The target was an archaeal 6-pyruvoyl tetrahydropterin synthase family protein.

Target sequence: MYLSIDGWKSNFTFSAGHMIPAHKKCSRLHGHTYAVHARVHGEQDKSGMIVDFAVVKDAMRKIVDELDHRVLLPKKGVVKEKNEVTIIEDGKRYVFPETDVVLIDVPSLTAENLAKYVLEKICKEIKNENISEIEIGISEGWGQDAWVSKRL

Starting nanobody, numbered sequentially along the chain: QVQLQESGGGLVQAGDSLRLSCAASGRISSTYWMGWFRQAPGKEREFVAASGDAEMYADSVKGRFTISRNNAKNTVYLQMNSLKPEDTAVYYCVAFRFTGKMTTPEVEENGYWGQGTQVTVSS

Modelled complex:
Amino acid sequence: MYLSIDGWKSNFTFSAGHMIPAHKKCSRLHGHTYAVHARVHGEQDKSGMIVDFAVVKDAMRKIVDELDHRVLLPKKGVVKEKNEVTIIEDGKRYVFPETDVVLIDVPSLTAENLAKYVLEKICKEIKNENISEIEIGISEGWGQDAWVSKRL
Amino acid sequence: QVQLQESGGGLVQAGDSLRLSCAASGRISSTYWMGWFRQAPGKEREFVAASGDAEMYADSVKGRFTISRNNAKNTVYLQMNSLKPEDTAVYYCVAFRFTGKMTTPEVEENGYWGQGTQVTVSS
Repeated sequence: MYLSIDGWKSNFTFSAGHMIPAHKKCSRLHGHTYAVHARVHGEQDKSGMIVDFAVVKDAMRKIVDELDHRVLLPKKGVVKEKNEVTIIEDGKRYVFPETDVVLIDVPSLTAENLAKYVLEKICKEIKNENISEIEIGISEGWGQDAWVSKRL
Repeated sequence: QVQLQESGGGLVQAGDSLRLSCAASGRISSTYWMGWFRQAPGKEREFVAASGDAEMYADSVKGRFTISRNNAKNTVYLQMNSLKPEDTAVYYCVAFRFTGKMTTPEVEENGYWGQGTQVTVSS
């Protein structure tokens, strides 16, 4: 059996800015309203108790809140000095207050890579032997959904 | 006392779609889950799908069935696509206080059952 969470319906949404290096238009600073979707696969235990859905939702709320109203940048390729984060992309210099930025350990902030990051974060929050697989989807407004999964 | 009225059952061919509806008469708390169990001939009732503060599905219906709910009408819907002969069953609407369990005994203790609607899928 699986739990399905539609991020649009359940308000697991956030607004964030990013840029995709080496892409003509997407290399400019721009943003989306994102939705985070989840499918959590598991079985009932011998008492009939299923996955603790409050833990899943709390993990989703936590990551959404951490990403909301931020600029998402790759962890590699930035310079951190004092309270600022500097990135140079295609000869352009961008400087942000450190508190406006989330540094993410992915090659680029595509929907697919963001989904991998969110999946990893949620999997660390969920420690339940009844869960067999977690799927995470990321929507970028009118964009296609990007889905990733991990068996536990 | 709450009564659940199912509709939308019938005879269809494999690959067809069908939409079940269930309306509750009387008061149901907005915190109740509403959903569907089914019982095939000679089998026990099994969970199909339910909607509350999230949505749950049996693995056997993944990608084929979609549950939706209109809280203002106290109505739950089950959209059944790509129907298979093994989906042949009596489909029971349920409304229950979710305690963390999704079993027939739990729903009997904490909720209400409809009378059921027959869905028959021919090959």

All structures and outcomes below were computed predictions, and none was measured in an assay.

In round 1, the CDR3 mutation Lys101Gly lowered predicted affinity. Lys101 had hydrogen-bonded to the backbone of target Ser47 and rested against Ser47 and Gly48. Glycine has no side chain to do this, and the variant could not be placed reliably.

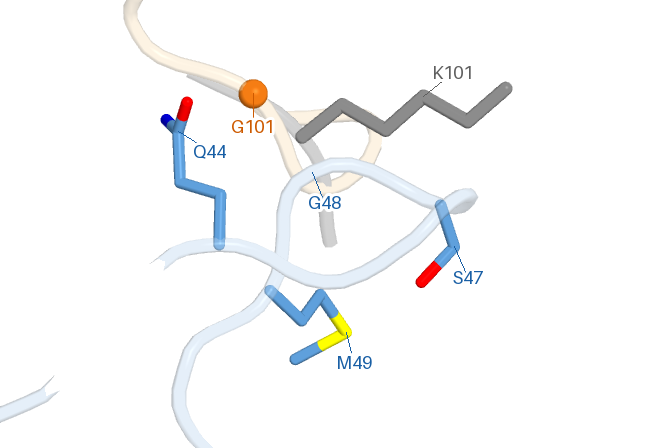
Lys101Gly near target Gln44, Ser47, Gly48 and Met49, with the old side chain gray, the new one orange and target residues blue. Each close-up shows one of several predicted models, with close polar atoms joined by dashes; a bond that most other predictions lack is treated as absent in the text.

Round 2 paired Met56Val in CDR2 with Lys101Trp and gave a large predicted loss. Met56 had packed against target Met1, Leu3, Ile50 and Phe53, a hydrophobic patch that valine may be too short to span. With the pose uncertain, neither mutation could be singled out.

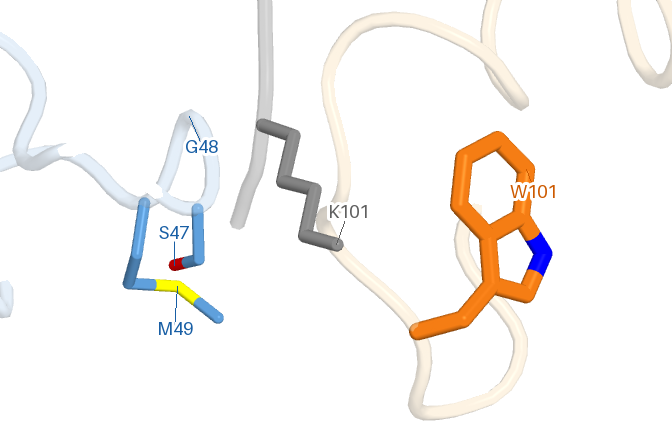
Lys101Trp, laid onto the earlier pose, beside target Ser47, Gly48 and Met49.

With Glu55Val and Tyr57Trp in CDR2, round 3 ranked far lower. Glu55 and Tyr57 had formed backbone hydrogen bonds with Ser4 and Tyr2 on the target's first strand, and the Tyr57 side chain lay against both. No dependable pose emerged to show which change disturbed this pairing.

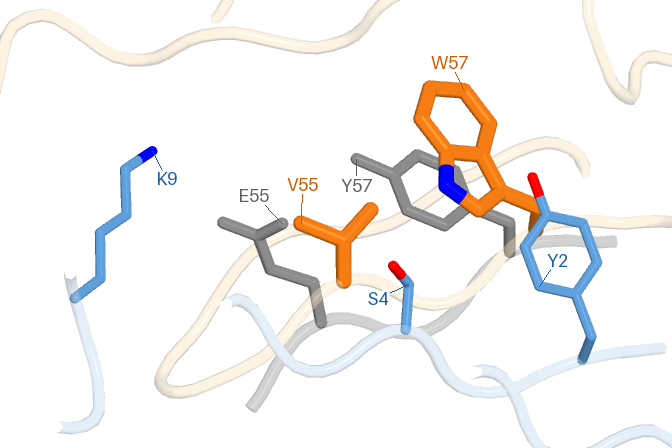
Tyr57Trp and Glu55Val with target Tyr2, Ser4 and Lys9.

Round 4 combined Met56Glu with Lys101Gly, and the modelled interface deteriorated sharply. The binder's position was unresolved. The loss exceeded that of Lys101Gly alone, suggesting that a carboxylate was poorly suited to the hydrophobic patch under Met56.

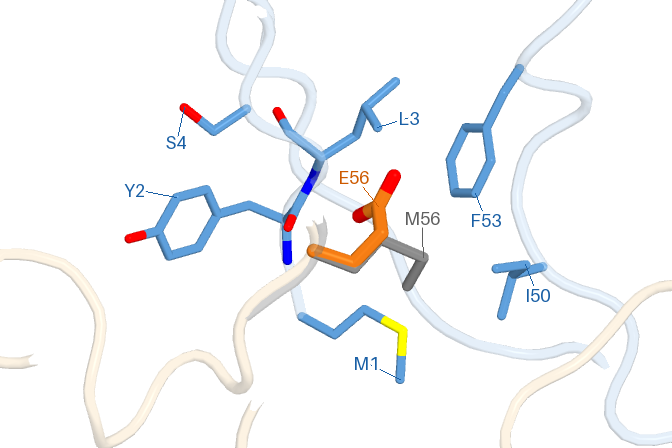
Met56Glu, laid onto the earlier pose, among target Met1, Leu3, Ile50 and Phe53.

Glu55Arg and the CDR3 mutation Thr99Tyr, in round 5, greatly decreased predicted affinity and left the pose in doubt. Thr99 had only grazed target Met49. Reversing the charge at binder position 55, near target Lys9, may have been repulsive, although the bulkier tyrosine could also have contributed.

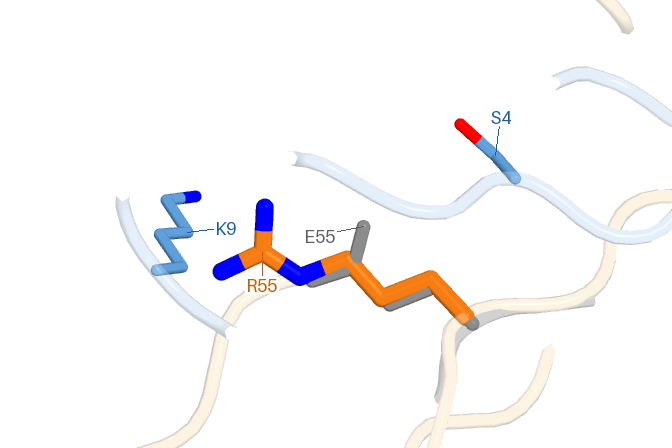
Glu55Arg, laid onto the earlier pose, near target Ser4 and Lys9.

In round 6, Met102Ser in CDR3 ranked lower. Met102 had packed on target Met1 and hydrogen-bonded through its backbone to target Gln44. The variant had no reliable pose, but small, polar serine probably could not replace the packing.

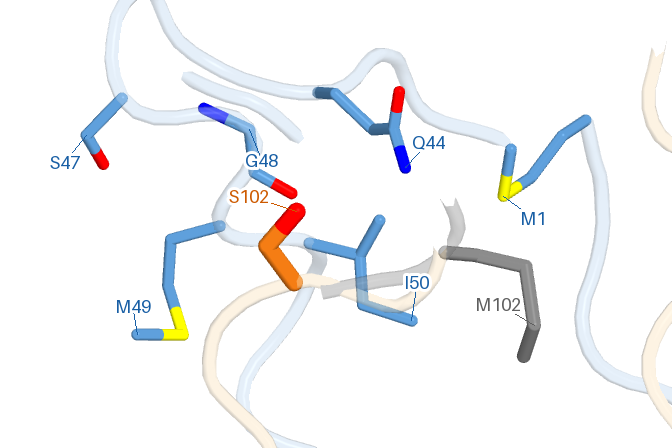
Met102Ser, laid onto the earlier pose, with target Met1, Gln44 and Ile50.

Round 7 introduced Gly100Val in CDR3, a predicted loss. Gly100 had made a backbone hydrogen bond with target Ile50. The complex became uncertain, perhaps because this close approach needed the small size or flexibility of glycine.

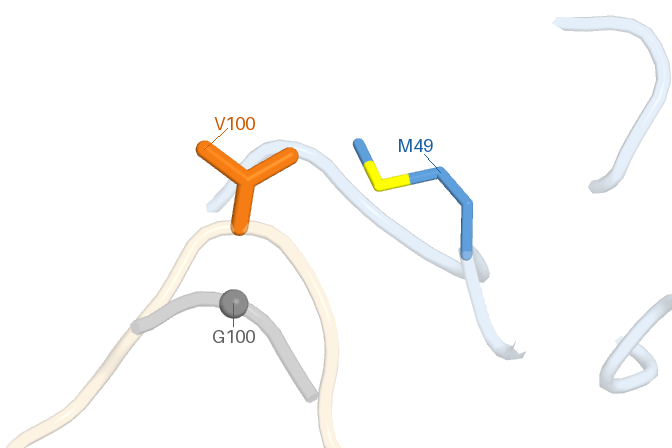
Gly100Val beside target Met49.

Ala54Pro in CDR2 and Gly100Leu ranked much lower in round 8, with no trustworthy pose. Ala54 had lightly touched target Leu3, Ser4 and Lys57. Proline may have distorted the backbone next to the strand pairing, while leucine again put bulk in place of Gly100.

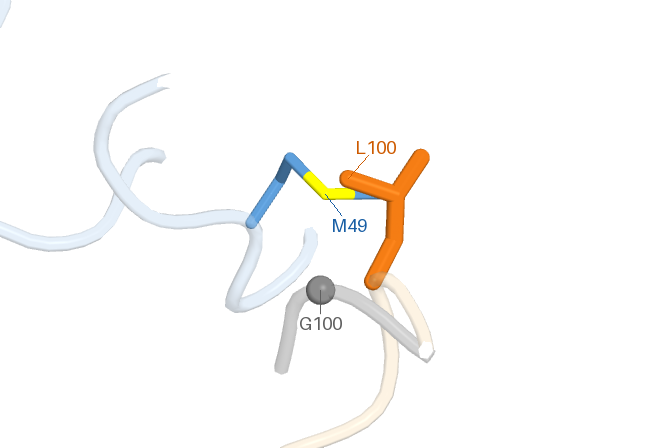
Gly100Leu, laid onto the earlier pose, beside target Met49.

Round 9 tested Ala54Thr and Asp59Trp, both in CDR2, and predicted affinity fell steeply. Asp59 had touched target Met1 and hydrogen-bonded to its backbone, despite lying near the like-charged target Glu43. Tryptophan lacks that carboxylate, but without a firm pose its effect could not be separated from threonine's.

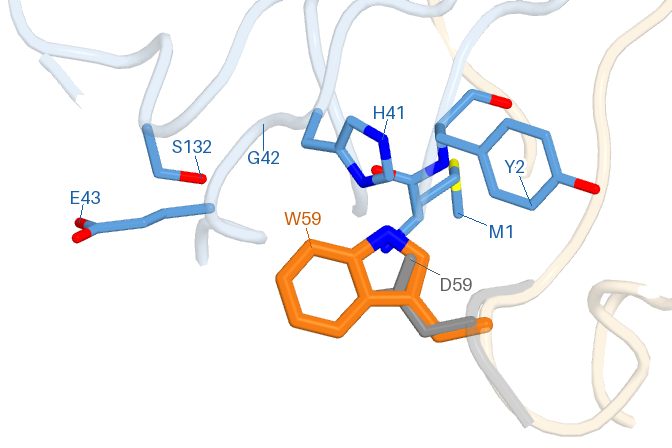
Asp59Trp near target Met1, Tyr2, His41 and Glu43.

In round 10, Tyr57Trp alone ranked higher and became the working design. Trp57 kept the backbone bond and packing with target Tyr2, though it no longer touched Ser4. Elsewhere, binder Asp53 gained a backbone hydrogen bond to target Ser10, and Asp59 was no longer close to target Glu43. The larger ring may have settled the loop more favorably, and the result pointed to Glu55Val as the likely problem in round 3.

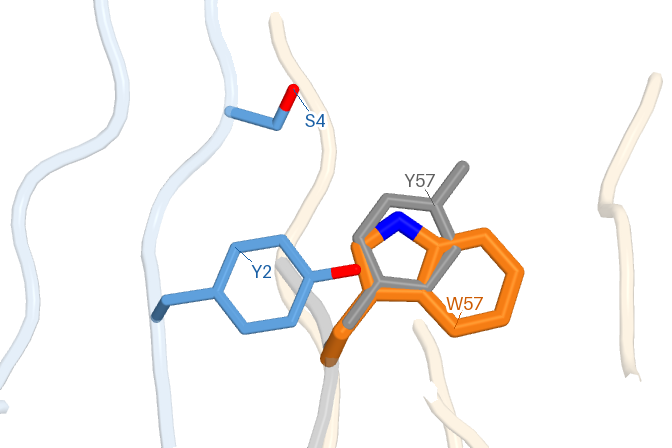
Tyr57Trp with target Tyr2 and Ser4.

Glu55Asp, in round 11, produced a large predicted loss and an indeterminate pose. Glu55 had been paired with target Ser4 through its backbone, so its contacts did not explain the sensitivity. Since aspartate kept the charge, the length or strand-forming tendency of glutamate may have mattered.

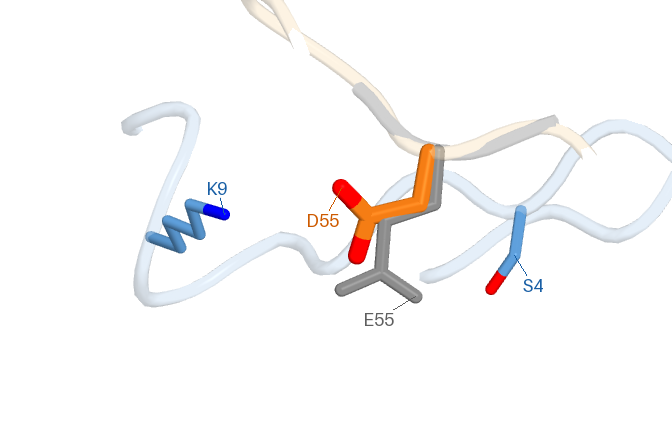
Glu55Asp near target Ser4 and Lys9.

Round 12 made Met56Leu and Asp59Glu, and the modelled interface improved. Leu56 packed on target Leu3, whereas Met56 in the working design had packed on Met1. The longer Glu59 kept the hydrogen bond to the target Met1 backbone, packed on that residue and added a hydrogen bond to target His41. Both were carried forward, although their separate contributions were unknown.

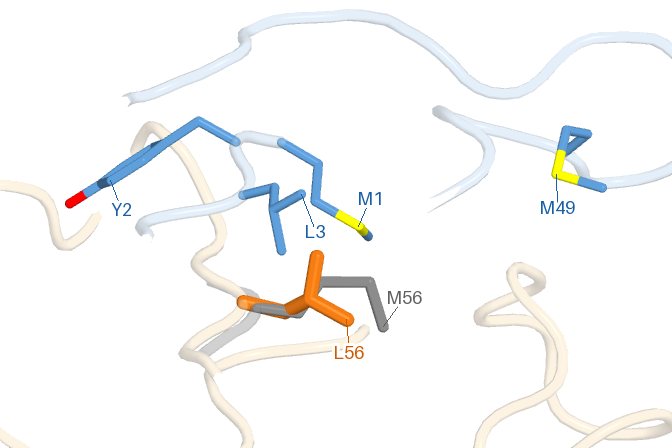
Met56Leu with target Met1, Tyr2, Leu3 and Met49.

Asp53Leu in CDR2 and Phe98Leu in CDR3 ranked far lower in round 13. Asp53 had packed on target Phe53 and bonded through its backbone to target Ser10, while Phe98 had no stable contact. The variant could not be positioned with confidence, possibly because it lacked an acid near target Lys57.

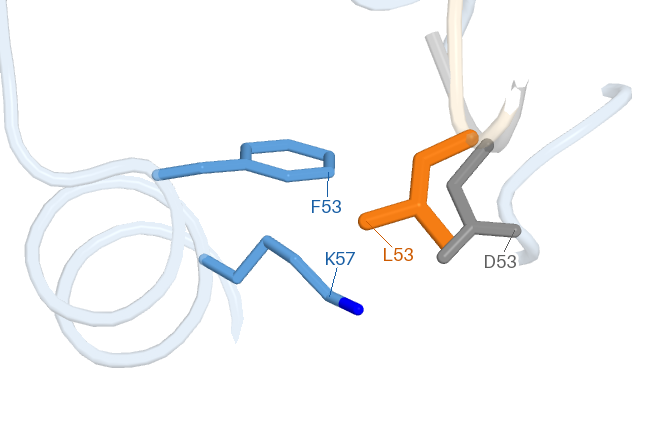
Asp53Leu, laid onto the earlier pose, near target Phe53 and Lys57.

In round 14, Asp53Asn with Phe98Pro markedly decreased predicted affinity. Asn53 still packed on target Phe53, but its backbone bonded to target Lys57 in place of Ser10. Pro98, like Phe98, made no lasting contact. These small shifts did not account for the loss, which may have reflected the missing charge or a proline-distorted CDR3.

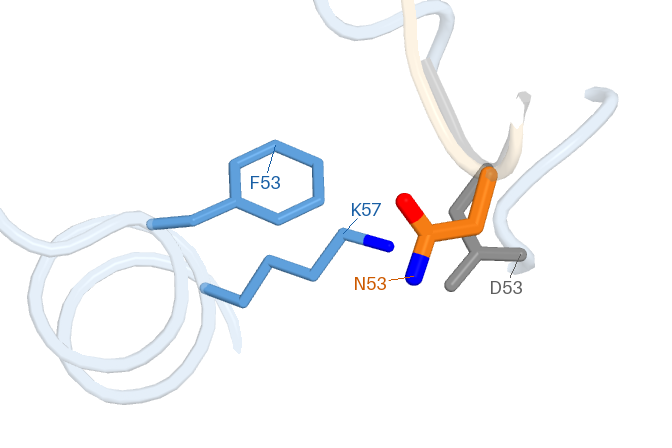
Asp53Asn near target Phe53 and Lys57.

Round 15 repeated Lys101Gly on the current working design, and it ranked lower. Lys101 had by then only brushed target Ser47, Gly48 and Met49, and glycine kept just the last of these. Binder Thr103 gained packing on target Gly48, but Met102 lost its packing on target Met1, suggesting that lysine helped position the loop.

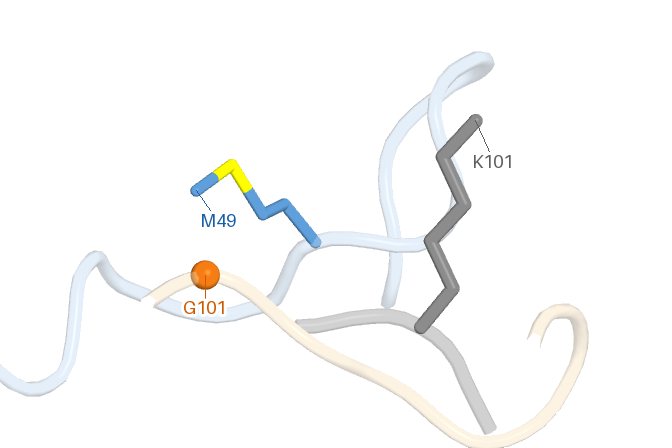
Lys101Gly near target Met49, with the old binder laid onto the new pose.

Ala54Leu and the CDR3 mutation Glu109Ala gave a predicted gain in round 16, and both entered the working design. Ala54 had packed on target Ile5 and Phe53, and leucine extended this to Leu3 and Lys57. Binder Leu56 and Phe98 also gained packing on target Phe53, while Asp53 lost it. Neither Glu109 nor Ala109 contacted the target steadily. Better filling of the hydrophobic patch was a plausible cause, though Ala54Leu was not tested alone.

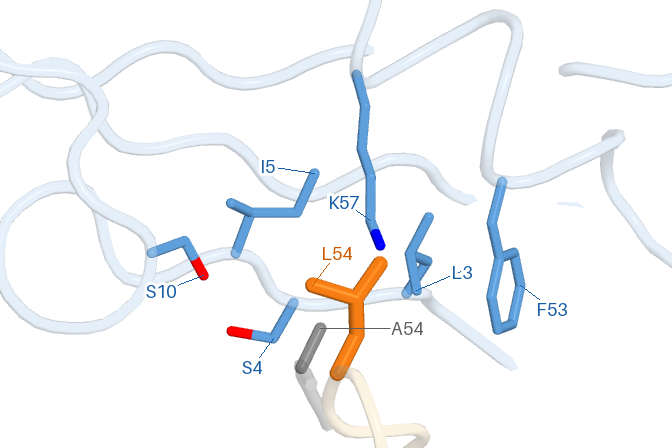
Ala54Leu among target Leu3, Ile5, Phe53 and Lys57.

In round 17, Asp53Tyr made the modelled interface deteriorate severely. Asp53 had formed a salt bridge with target Lys57. Tyrosine packed on target Phe53 instead, and binder Leu54 lost its contact with Lys57. Together with the leucine and asparagine variants, this suggested that the negative charge was worth more than added packing.

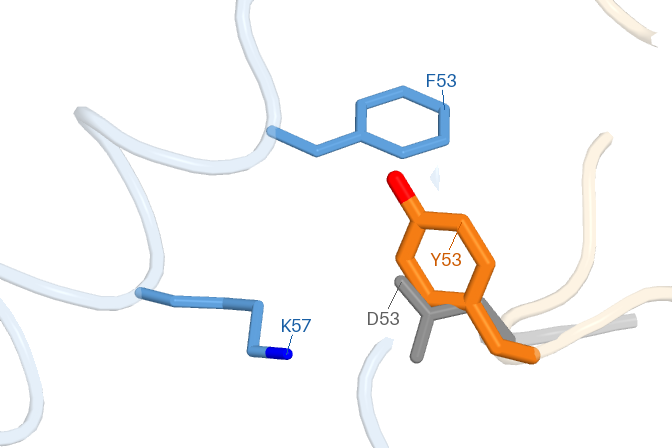
Asp53Tyr near target Phe53 and Lys57.

The best design overall was that of round 16, which carried Ala54Leu, Met56Leu, Tyr57Trp, Asp59Glu and Glu109Ala. It ranked far higher than the starting nanobody, and its interface was predicted with confidence.

Final sequence: QVQLQESGGGLVQAGDSLRLSCAASGRISSTYWMGWFRQAPGKEREFVAASGDLELWAESVKGRFTISRNNAKNTVYLQMNSLKPEDTAVYYCVAFRFTGKMTTPEVEANGYWGQGTQVTVSS

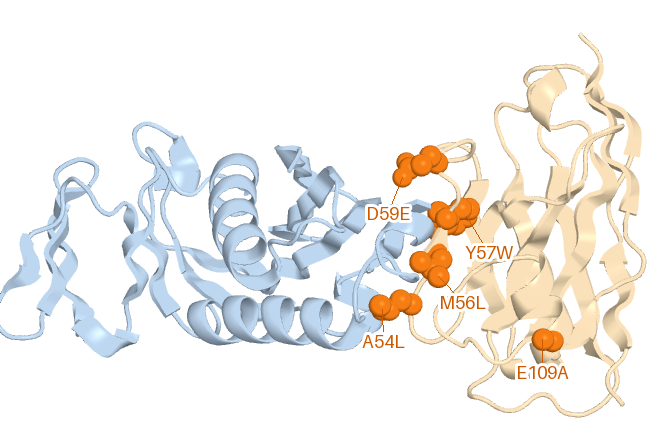
The whole final complex, with the target pale blue, the binder pale orange and side chains that differ from the start as orange spheres.

Overall, the predictions favored a binder whose CDR2 paired with the target's first strand, with Glu55 opposite target Ser4 and the large aromatic Trp57 against target Tyr2. Beside this pairing, leucines at binder positions 54 and 56 covered the hydrophobic patch of target Met1, Leu3, Ile5 and Phe53. Binder Trp33 and Phe98 added packing on Phe53, and binder Phe47 and Met102 on Met1. Polar contacts bordered the patch: Asp53 bridged to target Lys57, Glu59 reached target His41 and the Met1 backbone, and framework Lys62 bridged to target Glu135.

The predictions disfavored removing the acid at binder position 53, replacing Glu55 even with aspartate, adding bulk at Gly100, and trimming Lys101 or Met102. A charged or short side chain at position 56, tryptophan at 59 and proline at 54 or 98 also appeared best avoided, although each was tested only alongside another mutation.